Student: How does a nanobody grip a site where greasy side chains, which favor burial, lie beside acidic ones, which favor water? The target is an SRPBCC domain-containing protein.

Target sequence: MKSQNYSTTFIVDETPEEAFAAINNVRDWWSGNIEGSTNKLGDEWTYRYKDIHYSKQKITEFIPGKKVVWLVLDSYLNFIEDKTEWNGTKITFEIGKKGDKTEVRFDHLGLTPEVECYDACSNAWGGYVNNSLRNLITKGKGRPNRKEQVATKKKTVKAKPIGKKNRKK

Starting nanobody: QLQLVESGGGLVQAGGSLRLSCTASGSANIMGWFRQGPGKEREFVASISVAVGNTYYVDSVKGRFTISRDNAKNTLYLQMNSLKSEDTAVYYCAALTFQYNEWSQHWGKGTRVTVSS

Backbone model:
């Protein structure tokens, strides 16, 4: 039996295009604590969960309705000895037809049982991908991490969103 | 809330041995030991992946410390042999869990280990 990268698959009634759009709307299924654009070839963004987990991803393949690949450029996980073990790994989404339904296959290439975080990271991907992303596709609402306000963030006098004064409350 | 309670700390002569225990009130994905020496930041010592059982160690303790877990008692151990003065620290049991799409880290209150020359 070959060394097994983490892999999970689910099937939905929605179209490949709907699944593809949801996958790239990463803030709606993984985390609100993402900096950078997540929706075109070459985009680089960072994910952070408190002082526990950080990763920086680059989209290196982007085939509308079919495939997205993220290369992990940098990472940190607090609770393990090899804190950067995600570096150089790839996170892939492949979308295909299965009869009149859509199959989404998720792989984290380089995340194998020998990797220190495997138990924790596999469990997390189960929650984020099999639950949150699937629900975003099928029900229009995922369960991402809430956006976090850090004490030193100086109320990041972030540029106000354009035309959002009537943002639906 | 996962509760972690350490025991087994104490005073020991250099070259001696000590065994730390940590009883957990529930499951985690990773359990481990961290330590904080006087005036230093908390540092990783050892961990075990709960489902797979693989173990990991910081280089400075490899060959001297052994982490293990008793699943039936939900108890984590750190066997510390060939102790050195630089091992003097408060040792914290730690756990990483993922539940409801949220990471949580959990820490015990610590148990003090003092290695005398």
């Amino acid at each position: 039996m070959k060394s097994q990268n983490y892999s999970t698959t689910f099937i939905v009634d929605e179209t490949p295009e709907e699944a593809f759009a949801a996958i790239n709307n990463v803030r709606d299924w993984w985390s609100g604590n993402i900096e950078g654009s997540t929706n075109k070839l070459g985009d680089e963004w960072t994910y952070r969960y408190k002082d526990i987990h950080y990763s920086k991803q680059k989209i290196t393949e982007f085939i509308p309705g079919k495939k997205v690949v993220w290369l992990v450029l940098d990472s940190y996980l607090n609770f393990i000895e090899d804190k950067t073990e995600w570096n150089g790994t790839k996170i892939t989404f492949e979308i295909g037809k299965k009869g009149d339904k859509t199959e989404v296959r998720f792989d984290h290439l380089g995340l194998t049982p020998e990797v220190e975080c495997y138990d924790a990271c596999s469990n997390a991907w189960g929650g984020y991908v099999n639950n949150s992303l699937r629900n975003l596709i099928t029900k229009g609402k995922g369960r991402p991490n809430r956006k976090e306000q850090v004490a030193t963030k100086k109320k990041t006098v972030k540029a106000k969103p354009i035309g959002k004064k009537n943002r639906k409350k | 809330q996962l509760q972690l309670v350490e025991s087994g700390g104490g005073l020991v002569q250099a070259g001696g041995s000590l065994r730390l225990s940590c009883t957990a009130s529930g499951s985690a994905n990773i359990m481990g030991w961290f330590r904080q020496g006087p005036g230093k930041e908390r540092e990783f010592v050892a961990s075990i992946s709960v489902a797979v059982g693989n173990t990991y160690y910081v280089d400075s303790v490899k060959g001297r410390f052994t982490i293990s877990r008793d699943n039936a008692k939900n108890t984590l151990y750190l066997q510390m042999n060939s102790l050195k003065s630089e091992d003097t620290a408060v040792y914290y049991c730690a756990a990483l869990t993922f539940q409801y799409n949220e990471w949580s880290q959990h820490w015990g209150k610590g148990t003090r280990v003092t290695v005398s020359s």

Tutor: It has to cover nonpolar surface without leaving polar groups stranded. All structures and outcomes here come from computation rather than measurement. Numbering runs sequentially along each chain, not by an antibody scheme, and each trial starts from the best design so far.

Student: What does the nanobody mutation E102→D do?

Tutor: It comes out behind in the prediction. Both acids hydrogen-bond to target Y49, and the shorter aspartate also rests against it, so the contacts don't explain the loss.

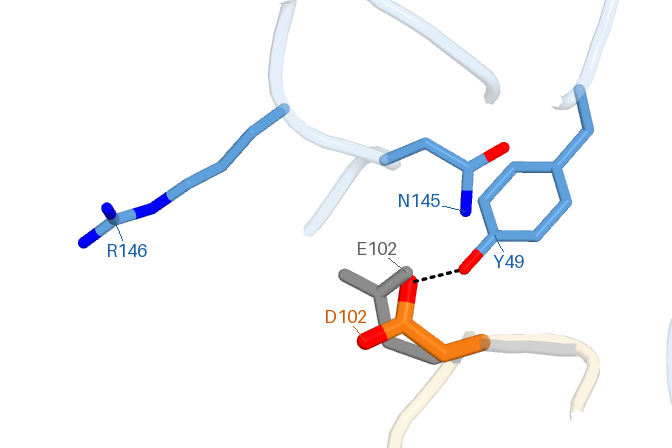
E102→D near target Y49, N145 and R146, with the old side chain gray, the new one orange and target residues blue. Each close-up shows one of several predicted models, with close polar atoms joined by dashes; the description keeps to bonds found in a majority of the models.

Student: What about L96→T with W103→M?

Tutor: The pair is predicted to destabilize the complex greatly. Binder L96 lies against target F79, and binder W103 against target Y49, I52, A120 and A124. The variant has no reliable placement. Shrinking both nonpolar surfaces is a plausible cause, but their shares can't be separated.

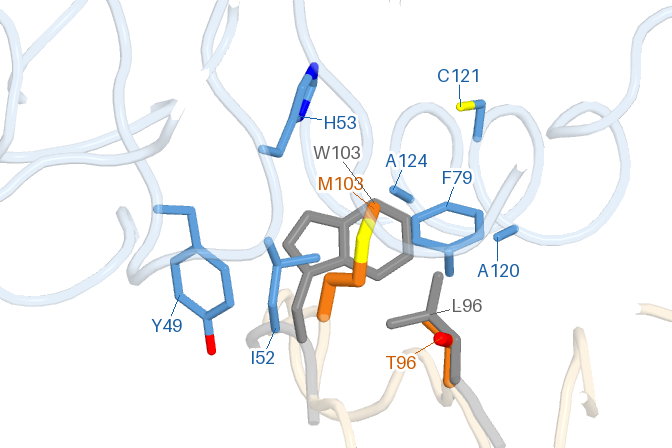
L96→T and W103→M amid target Y49, I52, F79, A120 and A124.

Student: And N29→F?

Tutor: The prediction is essentially unchanged, so the starting design stays. Asparagine touches target A120 and hydrogen-bonds to target N123. Phenylalanine covers target D119, A120 and N123 but gives up that bond, and binder F98 loses its backbone bond to N123. The gains and losses may cancel.

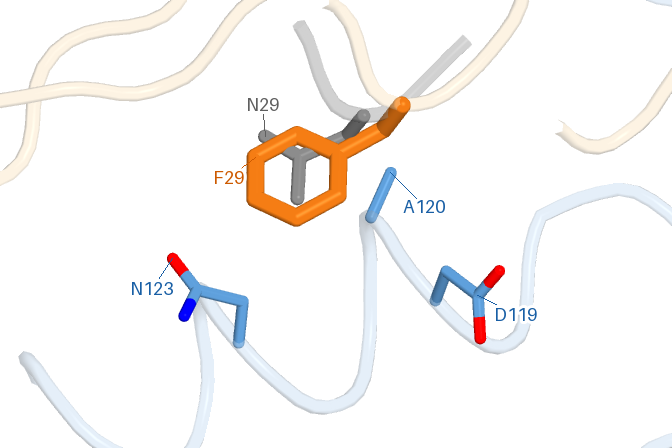
N29→F beside target D119, A120 and N123.

Student: How do A95→L and L96→R fare together?

Tutor: They are computed to be strongly unfavorable, with no dependable bound arrangement. Binder A95 only grazes target F79, while its neighbor L96 presses against it. Putting a charge on that nonpolar patch may be costly, though added bulk at 95 could also interfere.

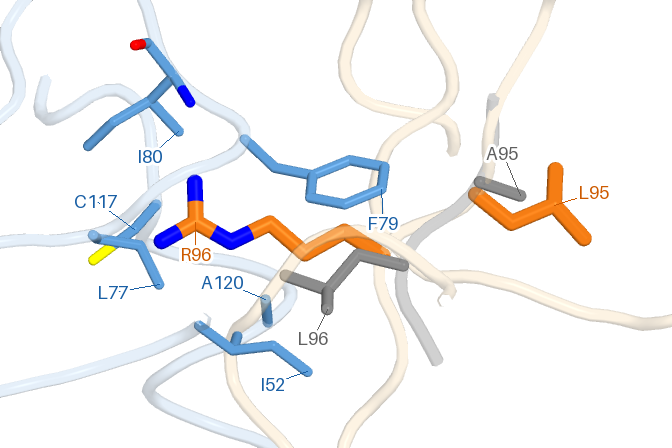
A95→L and L96→R, laid onto the earlier design's pose, near target I52, L77, F79 and I80.

Student: Suppose N29→F comes with L96→I?

Tutor: That variant is predicted to bind worse. Binder F29 makes the same trade as before. Isoleucine still meets target F79, but binder F34 and A94 lose touch with that ring. Since N29→F alone is neutral, isoleucine's branching near the backbone may disturb packing in this setting.

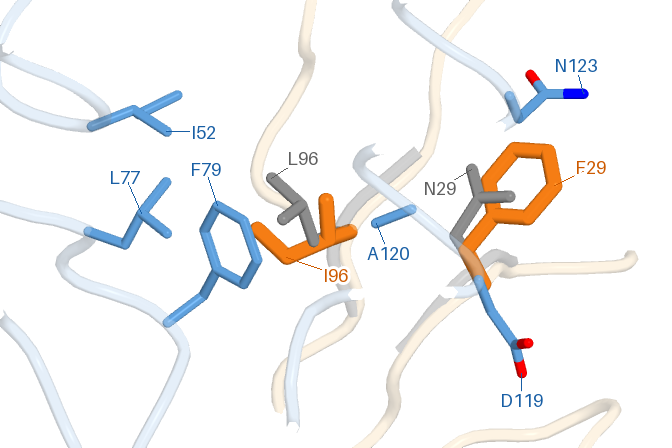
N29→F and L96→I with target F79, D119, A120 and N123.

Student: What happens with A51→R and W103→M?

Tutor: The modelled interface deteriorates. Binder R51 keeps alanine's backbone bond to target D119 and adds contact there. Binder M103 holds on to target Y49 and reaches H53, but abandons I52, A120 and A124. Bonds to target E116 and N145 also disappear. Losing tryptophan's broad ring is a likely cause, though neither mutation is isolated.

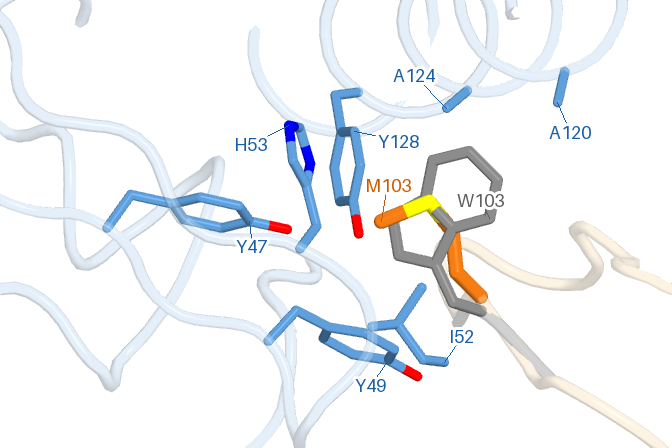
W103→M among target Y49, I52, H53, A120 and A124.

Student: What does S49→R do?

Tutor: It comes out far ahead in the prediction and becomes the best design so far. Serine scarcely reaches target E116 and D119. Arginine lies along E116, hydrogen-bonds to the target backbone at P113 and E116, and forms a salt bridge with D119. Its length and positive charge apparently suit this acidic patch, outweighing the hydrogen bonds lost by binder A51 and N54.

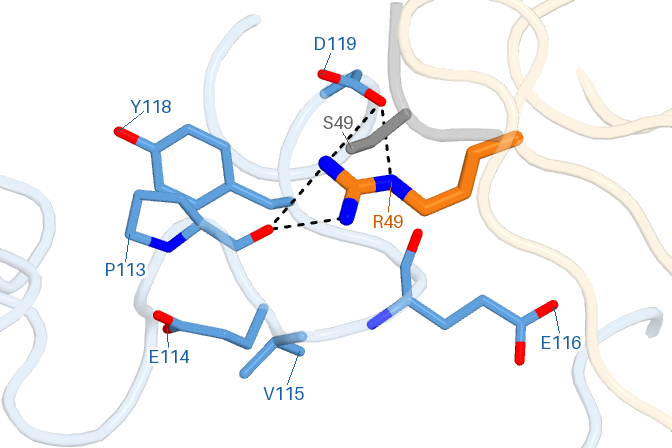
S49→R beside target P113, V115, E116 and D119.

Student: And N29→F on this background?

Tutor: Here it is predicted to stabilize the complex, and it is carried forward. The ring again covers target D119, A120 and N123. With binder R49 present, however, the asparagine already lacks its bond to target N123, so the wider contact probably comes at a lower price.

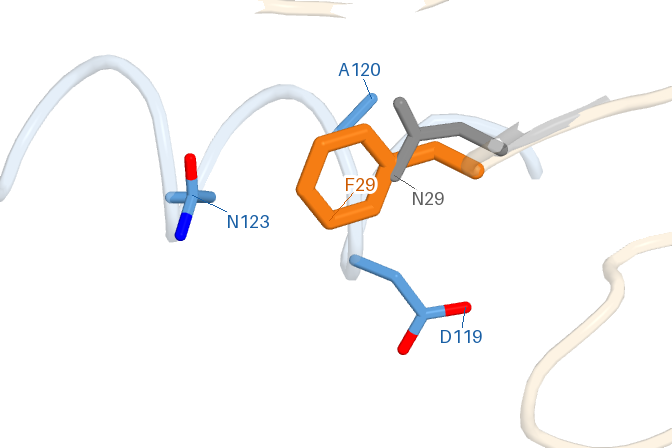
N29→F with target D119, A120 and N123.

Student: How about G32→N with F98→W?

Tutor: The modelled interface improves, and both mutations are kept. Glycine only brushes target F79, whereas asparagine rests on it and hydrogen-bonds to its backbone. Tryptophan meets target A124 and Y128, just as phenylalanine does. Binder F44 also gains contact with target F79 and K83, while binder F34 and A94 leave F79. The new bond is an attractive explanation, but the credit belongs to the pair.

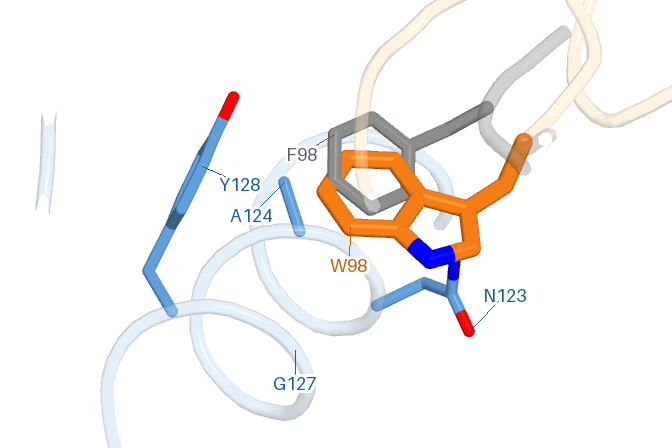
F98→W near target N123, A124, G127 and Y128.

Student: What follows from F29→R with W103→T?

Tutor: The variant is predicted to bind far worse, and its position on the target is uncertain. In the best design so far, binder W103 nestles among target I52, H53, L77, F79, A120, C121 and A124, and hydrogen-bonds to the A120 backbone. Threonine is probably too small for that pocket, though replacing the ring at binder 29 may contribute.

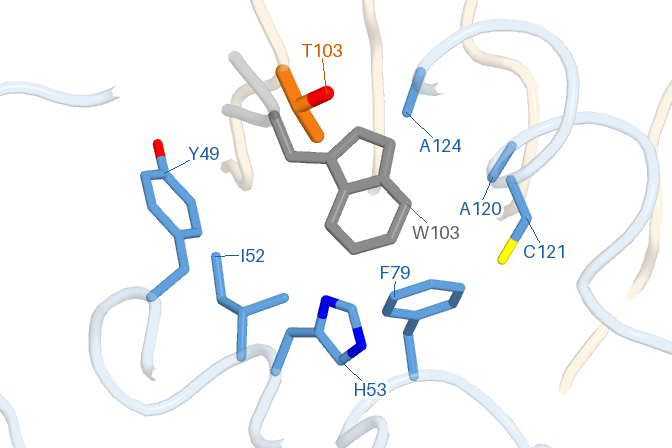
W103→T, laid onto the earlier design's pose, among target I52, H53, F79, A120 and C121.

Student: What about L96→I alone?

Tutor: It comes out about level in the prediction, so leucine stays. Either isomer contacts target F79, and small gains and losses appear elsewhere. The contacts from binder F34 and A94 that vanish in the earlier isoleucine trial are already absent, which may explain the tolerance here.

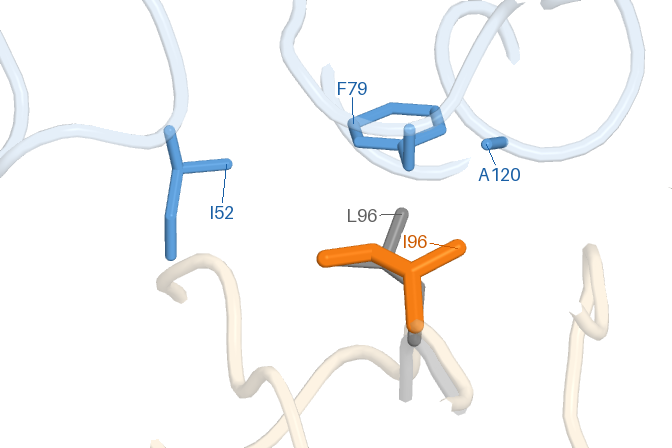
L96→I near target I52, F79 and A120.

Student: And W103→I with Q105→L?

Tutor: These are computed to be highly unfavorable. Binder I103 retains the backbone bond to target Y49 but none of tryptophan's pocket contacts. Binder L105 still touches target I52 but cannot make glutamine's hydrogen bond to target N78. Both losses may matter, suggesting that greasiness cannot replace shape and polar pairing.

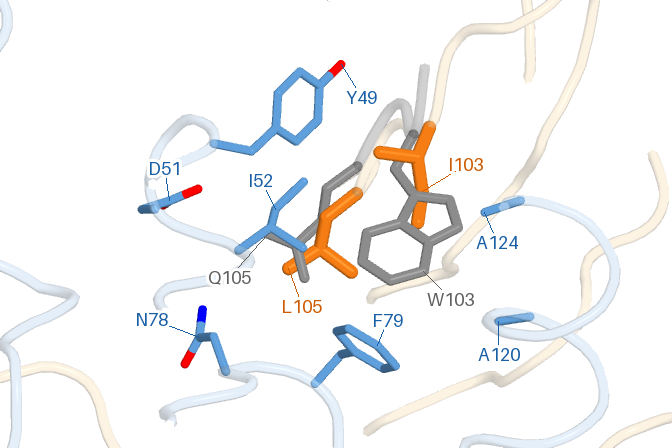
W103→I and Q105→L with target Y49, I52, N78, F79 and A120.

Student: How does R49→Y fare?

Tutor: It falls far behind in the prediction. Tyrosine lies against target E116 and bonds to its backbone, but the salt bridge to target D119 goes, as do arginine's current bonds to the target backbone at P113 and V115. With serine also poorer, this position seems to need a long, positive hydrogen-bond donor rather than mere bulk.

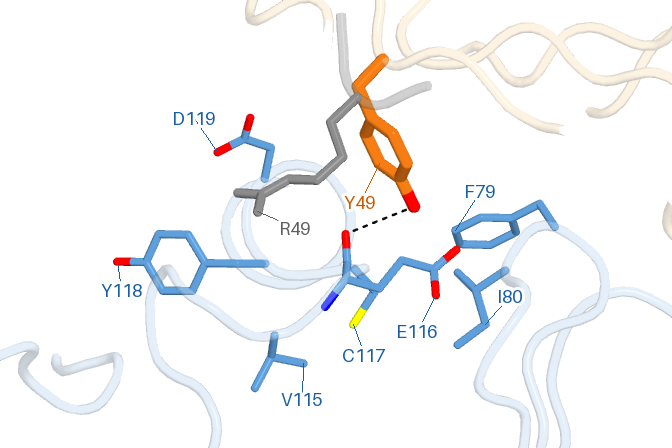
R49→Y beside target V115, E116 and D119.

Student: What about T97→N with W98→F?

Tutor: Predicted binding is about the same, and neither is adopted. Binder position 97 has no lasting target contact either way, and both rings at 98 meet target A124 and Y128. This hints that G32→N matters more in the earlier pair, although T97→N clouds the comparison.

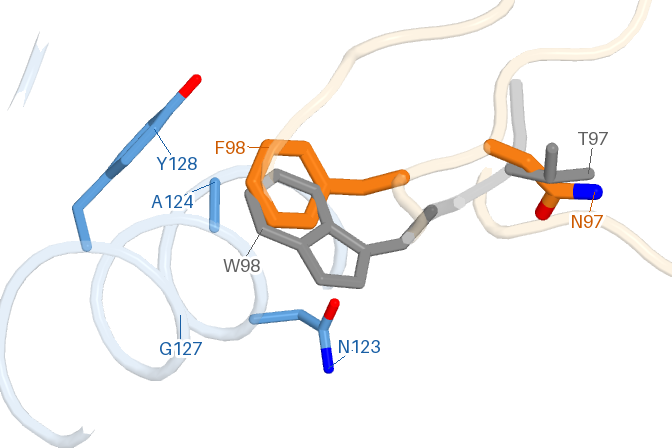
T97→N and W98→F with target N123, A124, G127 and Y128.

Student: And N101→G?

Tutor: The modelled interface holds roughly steady, so asparagine stays. It touches target G127 and R143 and bonds to the R143 backbone, while glycine merely skims target Y128 and N145. Those asparagine contacts apparently add little net benefit.

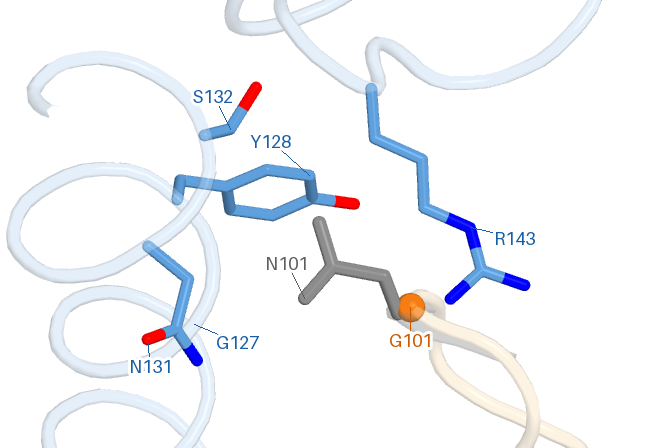
N101→G near target G127, Y128 and R143.

Student: Which design is best overall?

Tutor: The one carrying S49→R, N29→F, G32→N and F98→W. It is predicted to bind far better than the start, with a confidently modelled interface.

Its sequence: QLQLVESGGGLVQAGGSLRLSCTASGSAFIMNWFRQGPGKEREFVASIRVAVGNTYYVDSVKGRFTISRDNAKNTLYLQMNSLKSEDTAVYYCAALTWQYNEWSQHWGKGTRVTVSS

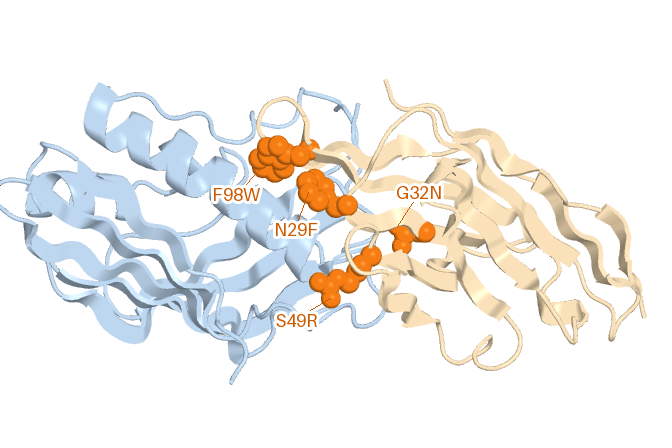
The whole final complex, with the target pale blue, the binder pale orange and side chains that differ from the start as orange spheres.

Student: So what does this target want from a binder?

Tutor: The predictions favor arginine at binder 49, pairing with target D119 and the nearby loop backbone. They also favor tryptophan at binder 103, filling the pocket around target I52, F79 and A120, although every replacement there comes with another mutation. Target F79 is best surrounded by binder L96, F44 and N32, which combine nonpolar contact with a backbone hydrogen bond. Against the target's helical surface, the predictions favor phenylalanine at binder 29 once R49 is present, and accept either phenylalanine or tryptophan at 98.

Binder positions 97 and 101 look tolerant. The predictions argue against serine or tyrosine at 49 and aspartate at 102 and, on the evidence of paired mutations, against smaller side chains at 103 and polar or charged ones at 96.